Designing a minibinder against a MORN repeat variant

A cysteine, set among nonpolar side chains on a run of strands, marks the site we are looking at. Our target is a MORN repeat variant from Hypericibacter, possibly one domain of it, and our binder is a two-helix protein of 65 residues. Every structure and binding effect here is a model's prediction, and none is an experimental finding.

The target: MCQESKTEIRRRTDEAGGFVEETEMVDGQPHGTRRIWSKTGIQIGMAEFSRGKLHGRCLVWFDDGRLYIESSYFEGRLDGEYRSFWPNGKPREAGRYKDGARIGTYQWFDETGKLITEDSDGSPGSGPRVS

The starting binder: MSEEEEKEELEEEVDEIFSKLYKLFEELKEIYQDPKAPKEVREIIKFAIARFFQMLAELDEILSQ

In silico complex, binder last:
Amino acid sequence: MCQESKTEIRRRTDEAGGFVEETEMVDGQPHGTRRIWSKTGIQIGMAEFSRGKLHGRCLVWFDDGRLYIESSYFEGRLDGEYRSFWPNGKPREAGRYKDGARIGTYQWFDETGKLITEDSDGSPGSGPRVS
Amino acid sequence: MSEEEEKEELEEEVDEIFSKLYKLFEELKEIYQDPKAPKEVREIIKFAIARFFQMLAELDEILSQ
């Protein structure tokens, strides 16, 4: 009957017109998607949550609406593919994380799309921690 | 002051705090996109962006109490 666990969409806005944010909430915690738009209506951020923790995709956009960063999280830690892009839309970096640490090959590209470095000392635990 | 008025004042204060945090988010994005930034700085900013979203979620929990 009374279901406090139903999905609600909580909205925040700055009356000075600085941003708009919408967040799916369950029992007072982010659960589902948080989206953030700039004052000009461009989506600038999206993050997926499970019970208040980053879980799933996390996307960041340039101010012109092009994708900038694409990342994945498991319970608040980087886990899965990580990609970023130059303003011209070309790949900037690409790699994978497990439990907050880089694994396998991690690549960096210049603005023309040319591979400039490749880190392969990326056994689990060799990259920066993020949690 | 009524419960509704108290809640409204809190929501306004929260909105202002989040506005400042989103401005910081925009600044982090600008630093991260700088092709002249050292690799180490870019890694630090990547870490900060990840912490930013988690911090917002923790603030939501505190405010929902």

That cysteine is target Cys58, and the binder's second helix lies across it. We compare each mutant with the parent sequence, meaning the best design so far.

1. Introduce R51L/F53L and what you get is a predicted decline in binding. Binder Arg51 has no steady partner, while Phe53 nestles against target Ile36, Ala47, Leu54 and Cys58. The mutant cannot be placed reliably, so neither mutation can be singled out.

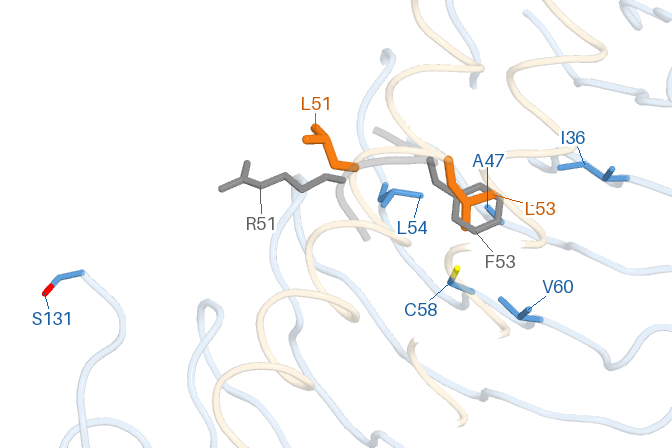
F53L and R51L with target Ile36, Ala47, Leu54 and Cys58; old side chains are gray, new ones orange and target residues blue. In every panel, a dashed line is a polar contact in that particular model; only those that persist from model to model count as bonds in the text.

2. Relative to the parent sequence, F25Q/K39E seems, in the model, to disfavor complex formation. Binder Phe25 covers target Val60, and Lys39 grazes target Asp119. Losing a nonpolar contact or bringing two acids together could hurt, but the mutant's position is too uncertain to tell.

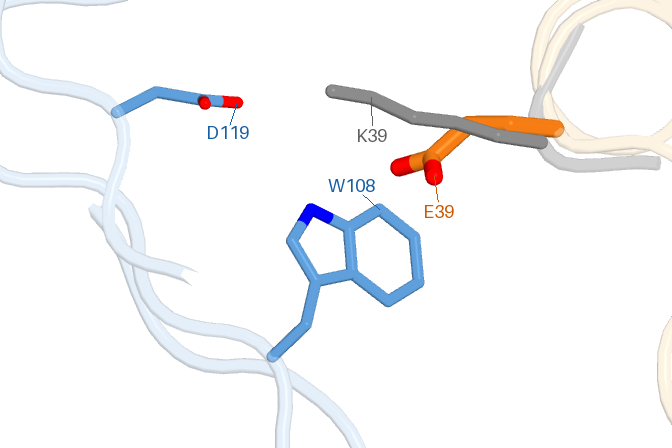
K39E, laid onto the earlier pose, with target Trp108 and Asp119.

3. Put A50G on the binder, and predicted affinity increases. Alanine in helix 2 rests against target Tyr73; glycine only brushes Tyr73 and Leu54. Glycine usually costs helix stability, so perhaps removing the methyl relieves a tight fit. We carry A50G forward.

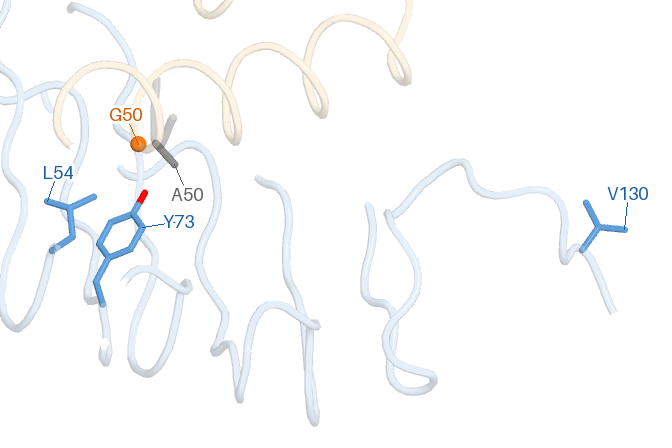
A50G with target Leu54 and Tyr73.

4. For S19A, the computed verdict is neutral for binding. The helix 1 serine leans on target Asp14, whereas alanine lightly touches Asp14, Gly17 and Phe19. The hydroxyl appears dispensable, and the parent stays.

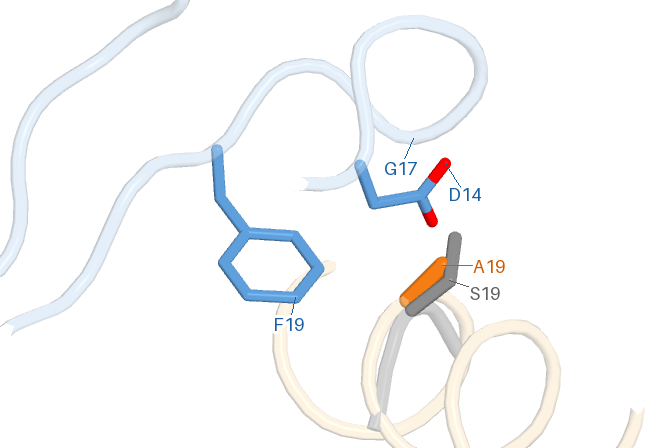
S19A with target Asp14, Gly17 and Phe19.

5. Here's my read of the prediction for K29E/L56I: probably a loss in affinity. Binder Lys29 lies along target Val60 and Tyr68, hydrogen-bonds to the Trp61 backbone and pairs with Asp63. Glutamate instead sets like charges together at Asp63. Binder residue 56 also loosens its hold on target Arg34, and the whole pose changes, so charge repulsion is only one suspect.

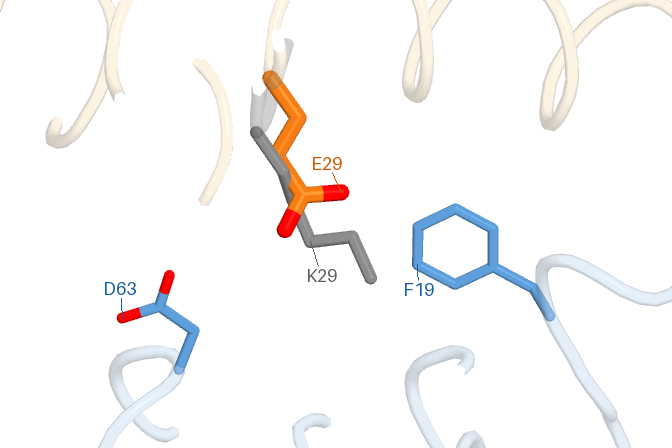
K29E with target Phe19 and Asp63, the old binder laid onto the new pose.

6. Introduce Y22M and you get a predicted improvement in binding. Methionine in helix 1 keeps tyrosine's contacts with target Phe19 and Ile36 but gives up the hydrogen bond to Glu21, while binder Phe18 gains contact with target Asp14 and Glu21. A flexible nonpolar chain may let this helix settle better. Y22M joins the parent sequence.

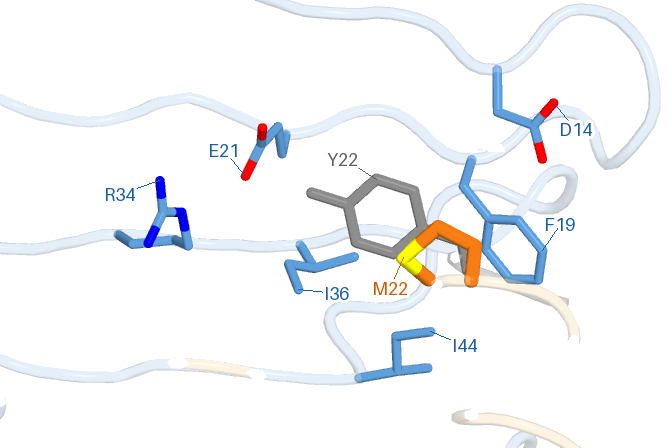
Y22M with target Phe19, Glu21 and Ile36.

7. Against that parent, R42L/D60E seems to leave modelled complex formation unaffected. Leucine at binder position 42 removes a like charge near target Arg92 but loses contact with Trp108. The longer acid at 60 bridges to target Arg10 and Arg12 instead of Arg12 and Arg34. These trades may cancel, and we keep neither.

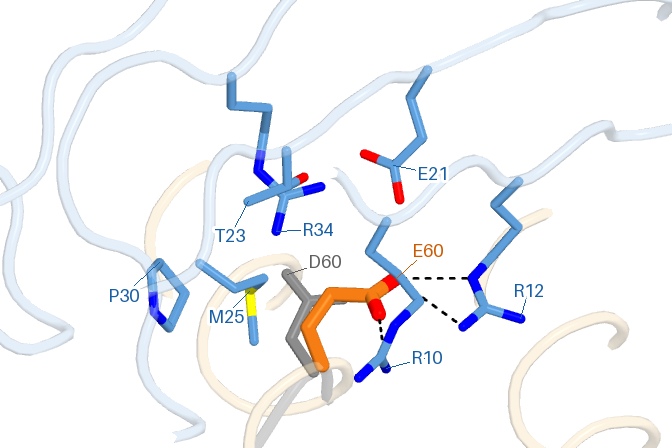
D60E with target Arg10, Arg12 and Arg34.

8. With Q33M/K46R on the binder, predicted affinity rises. Methionine, ending helix 1, retains glutamine's contacts with target Phe62, Tyr68 and Pro87 and also reaches Trp86 and Arg92, a largely aromatic setting that suits it. Arginine preserves lysine's salt bridge to target Glu93 and hydrogen bonds to Tyr97 and Tyr106, while its packing shifts from Tyr97 to Tyr106. We can't divide the credit, and both go forward.

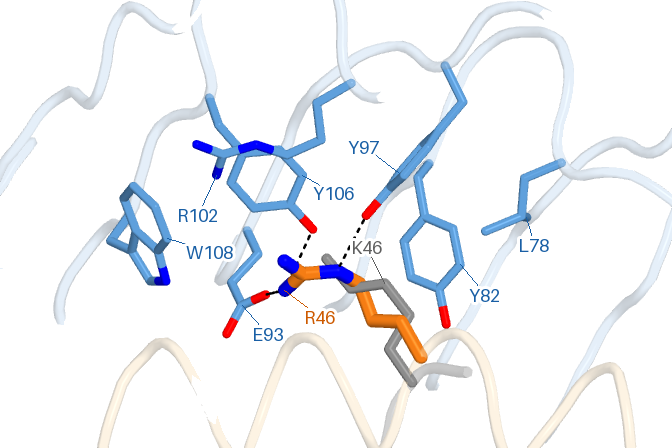
K46R with target Tyr82, Glu93, Tyr97 and Tyr106.

9. For F47H, the model's verdict is neutral. Histidine in helix 2 still meets target Leu78 and Gly100, but loses phenylalanine's contact with Tyr97. Binder Glu43 picks up that tyrosine, which may compensate. The parent stands.

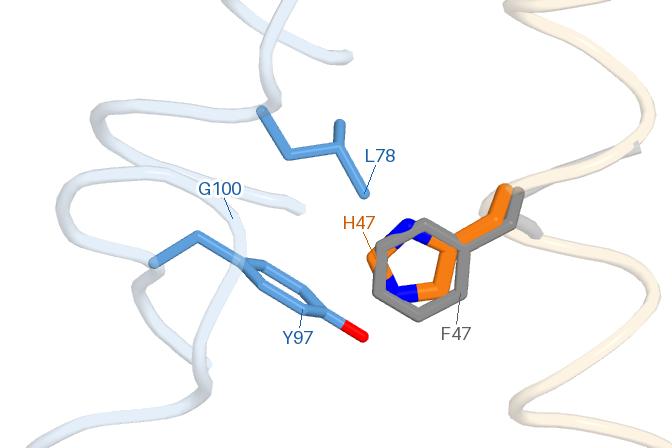
F47H with target Leu78, Tyr97 and Gly100.

10. My read on F52V/F53I: probably no real difference in predicted affinity. Binder Val52 loses target Ile36, and Ile53 only skims the patch around target Cys58 that phenylalanine fills. The contacts don't readily explain this tolerance, though binder Asp60 gains a hydrogen bond to target Thr23. Both phenylalanines stay.

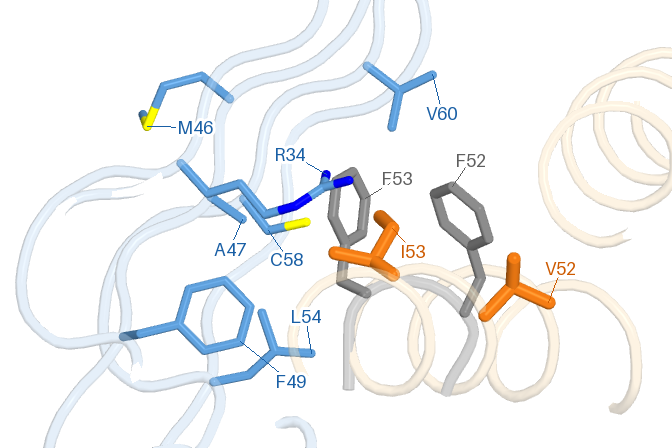
F53I and F52V with target Ala47, Phe49, Leu54, Cys58 and Val60.

11. Introduce L63T and you get no shift in predicted binding. Leucine, near the binder's end, hardly reaches target Arg10 and Arg12; threonine hydrogen-bonds to both. Binder Asp60 meanwhile loses its backbone bond to Arg10, perhaps offsetting the gain. We keep leucine.

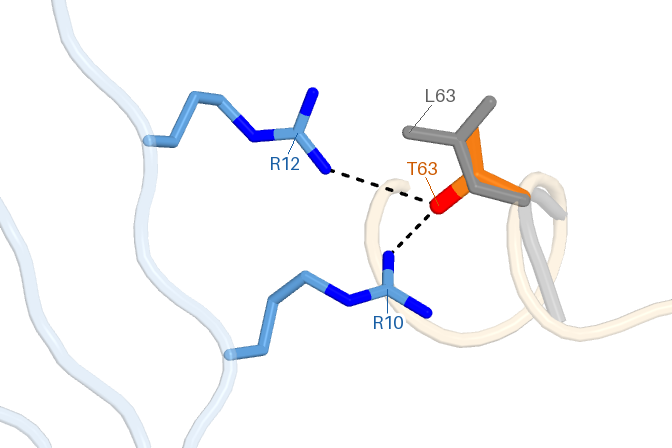
L63T with target Arg10 and Arg12.

12. Relative to the parent, S64H is predicted to disfavor complex formation. Both side chains sit against target Gly28, but only serine hydrogen-bonds to Arg10. The small hydroxyl apparently suits this spot better, and it stays.

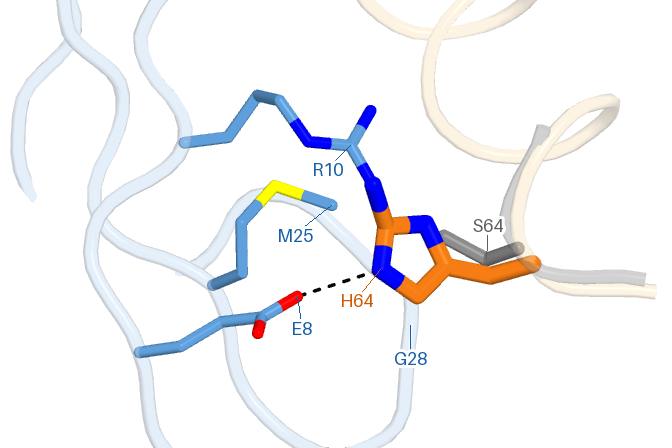
S64H with target Arg10 and Gly28.

13. Put E43K on the binder, and computed affinity about matches the parent's. Glutamate only grazes target Tyr97 and Arg102, and lysine finds no lasting partner. This helix 2 position seems peripheral enough to tolerate a charge reversal. We leave it unchanged.

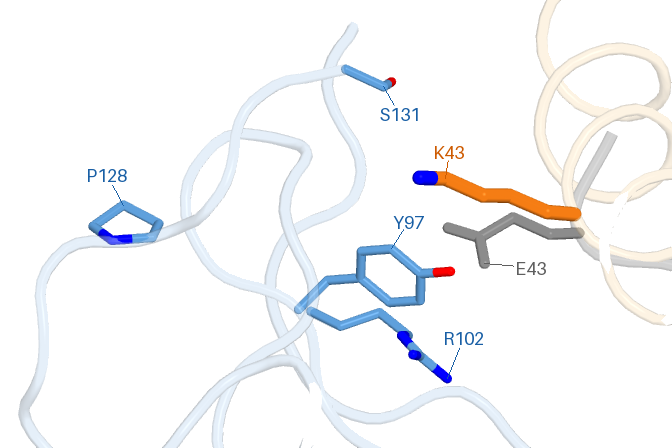
E43K with target Tyr97 and Arg102.

14. For E40D/E61T, the predicted verdict is destabilizing for binding. Neither acid at binder position 40 engages the target steadily. Binder Glu61, however, hydrogen-bonds to target Gln29 and lies against Pro30, while threonine scarcely reaches that loop. I suspect position 61, although the pair can't establish it.

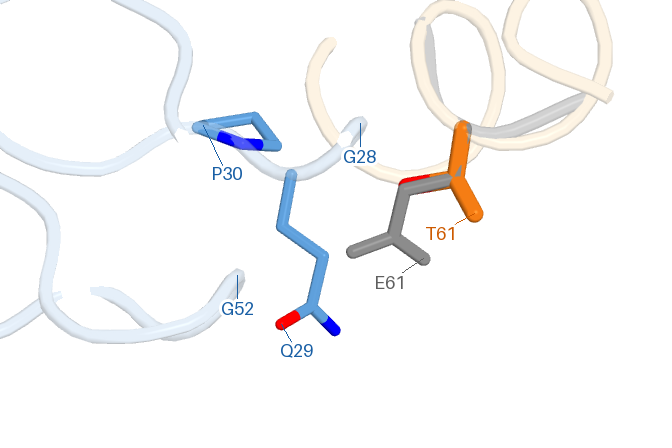
E61T with target Gly28, Gln29 and Pro30.

15. My read on F53Y: probably a large loss in predicted affinity. Tyrosine keeps target Ala47, Leu54 and Cys58, loses Ile36, and hydrogen-bonds to the target backbone at Met46 and Leu59. Since isoleucine is tolerated alongside F52V, the likely trouble is the extra length and the cost of burying a hydroxyl, even one with partners.

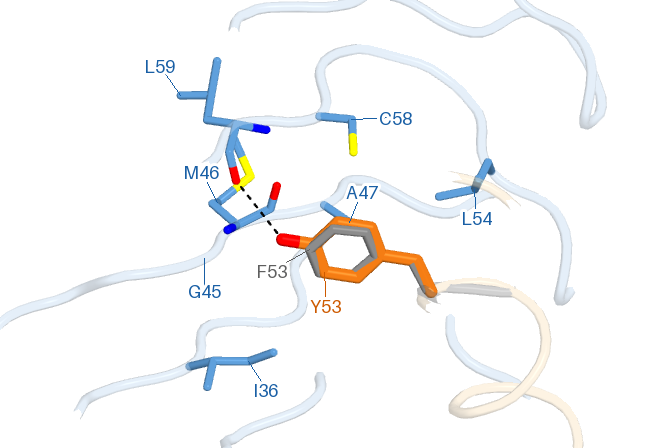
F53Y with target Ile36, Met46, Ala47, Leu54, Cys58 and Leu59.

16. Introduce E61R and predicted binding declines. Arginine loses the hydrogen bond to target Gln29 and the contact with Pro30, merely brushing the loop. A few distant contacts go too, but this single mutation strengthens our suspicion that binder Glu61 matters.

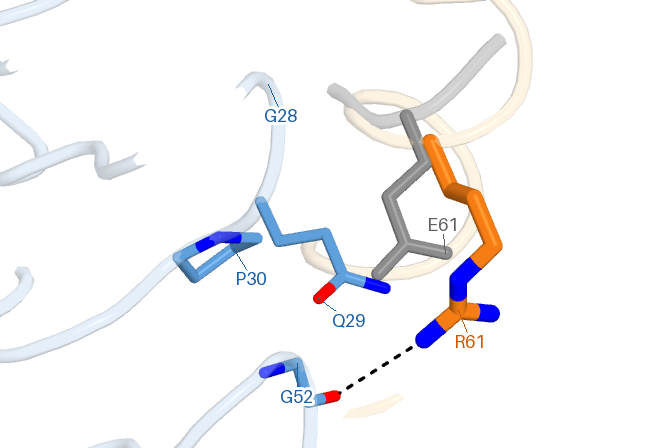
E61R with target Gly28, Gln29 and Pro30.

17. Compared with the parent, F52W seems to disfavor the modelled complex. Both rings lie against target Ile36, and binder Phe53 even gains a backbone hydrogen bond to target Arg34. The contacts don't explain the loss; tryptophan may simply be too bulky.

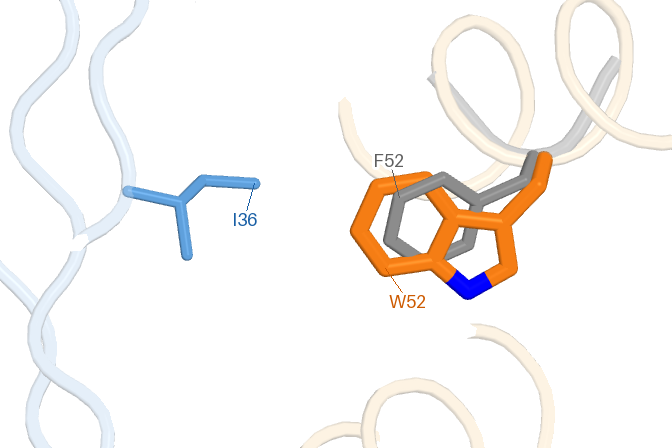
F52W with target Ile36.

18. With S19R/K39D on the binder, predicted affinity is about level with the parent's. Arg19 replaces serine's hydrogen bond to target Asp14 with plain contact. Binder Asp39 gives up target Trp108 and the salt bridge to Asp119, now a like-charged neighbor, but pairs with Arg102. That exchange may balance out, and the parent stays.

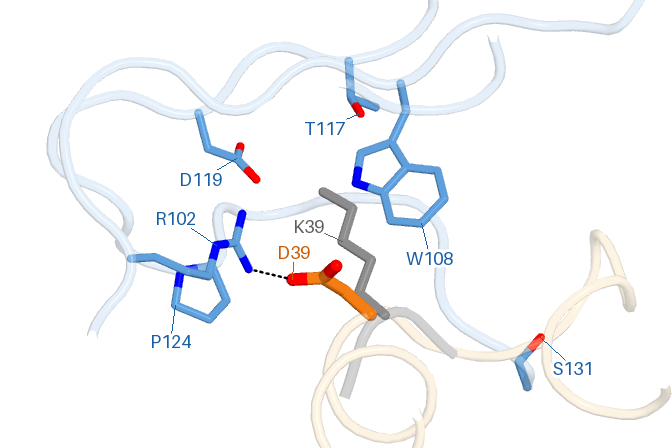
K39D with target Arg102, Trp108 and Asp119.

So our best design is the one from mutant 8, carrying Y22M/Q33M/K46R/A50G. It is predicted to bind far better than the starting sequence, and its modelled interface is confident.

The final binder: MSEEEEKEELEEEVDEIFSKLMKLFEELKEIYMDPKAPKEVREIIRFAIGRFFQMLAELDEILSQ

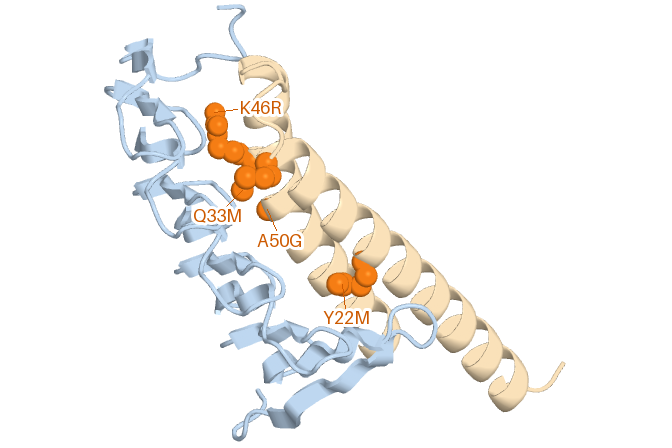
The whole final complex, with the target pale blue, the binder pale orange and side chains that differ from the start as orange spheres.

What does this target want? The predictions favor nonpolar side chains across its strands: methionine at binder position 22 against target Phe19 and Ile36, phenylalanine at 53 by target Cys58, and minimal bulk at 50 beside target Tyr73. They also favor Met33 against the aromatic patch around target Trp86 together with Arg46 at target Glu93, tested only as a pair. Binder Phe25, Lys29 and Tyr32 cover the area around target Val60 and Tyr68, though their individual worth is untested.

Toward the binder's end, the predictions favor polar partners: an acid at 60 for the target's arginines, glutamate at 61 for target Gln29, and serine at 64 for target Arg10. Binder positions 19, 43, 47 and 63 look forgiving. They argue against tryptophan at 52, arginine at 61, histidine at 64 and, most strongly, tyrosine at 53, where new hydrogen bonds come with a much poorer predicted result.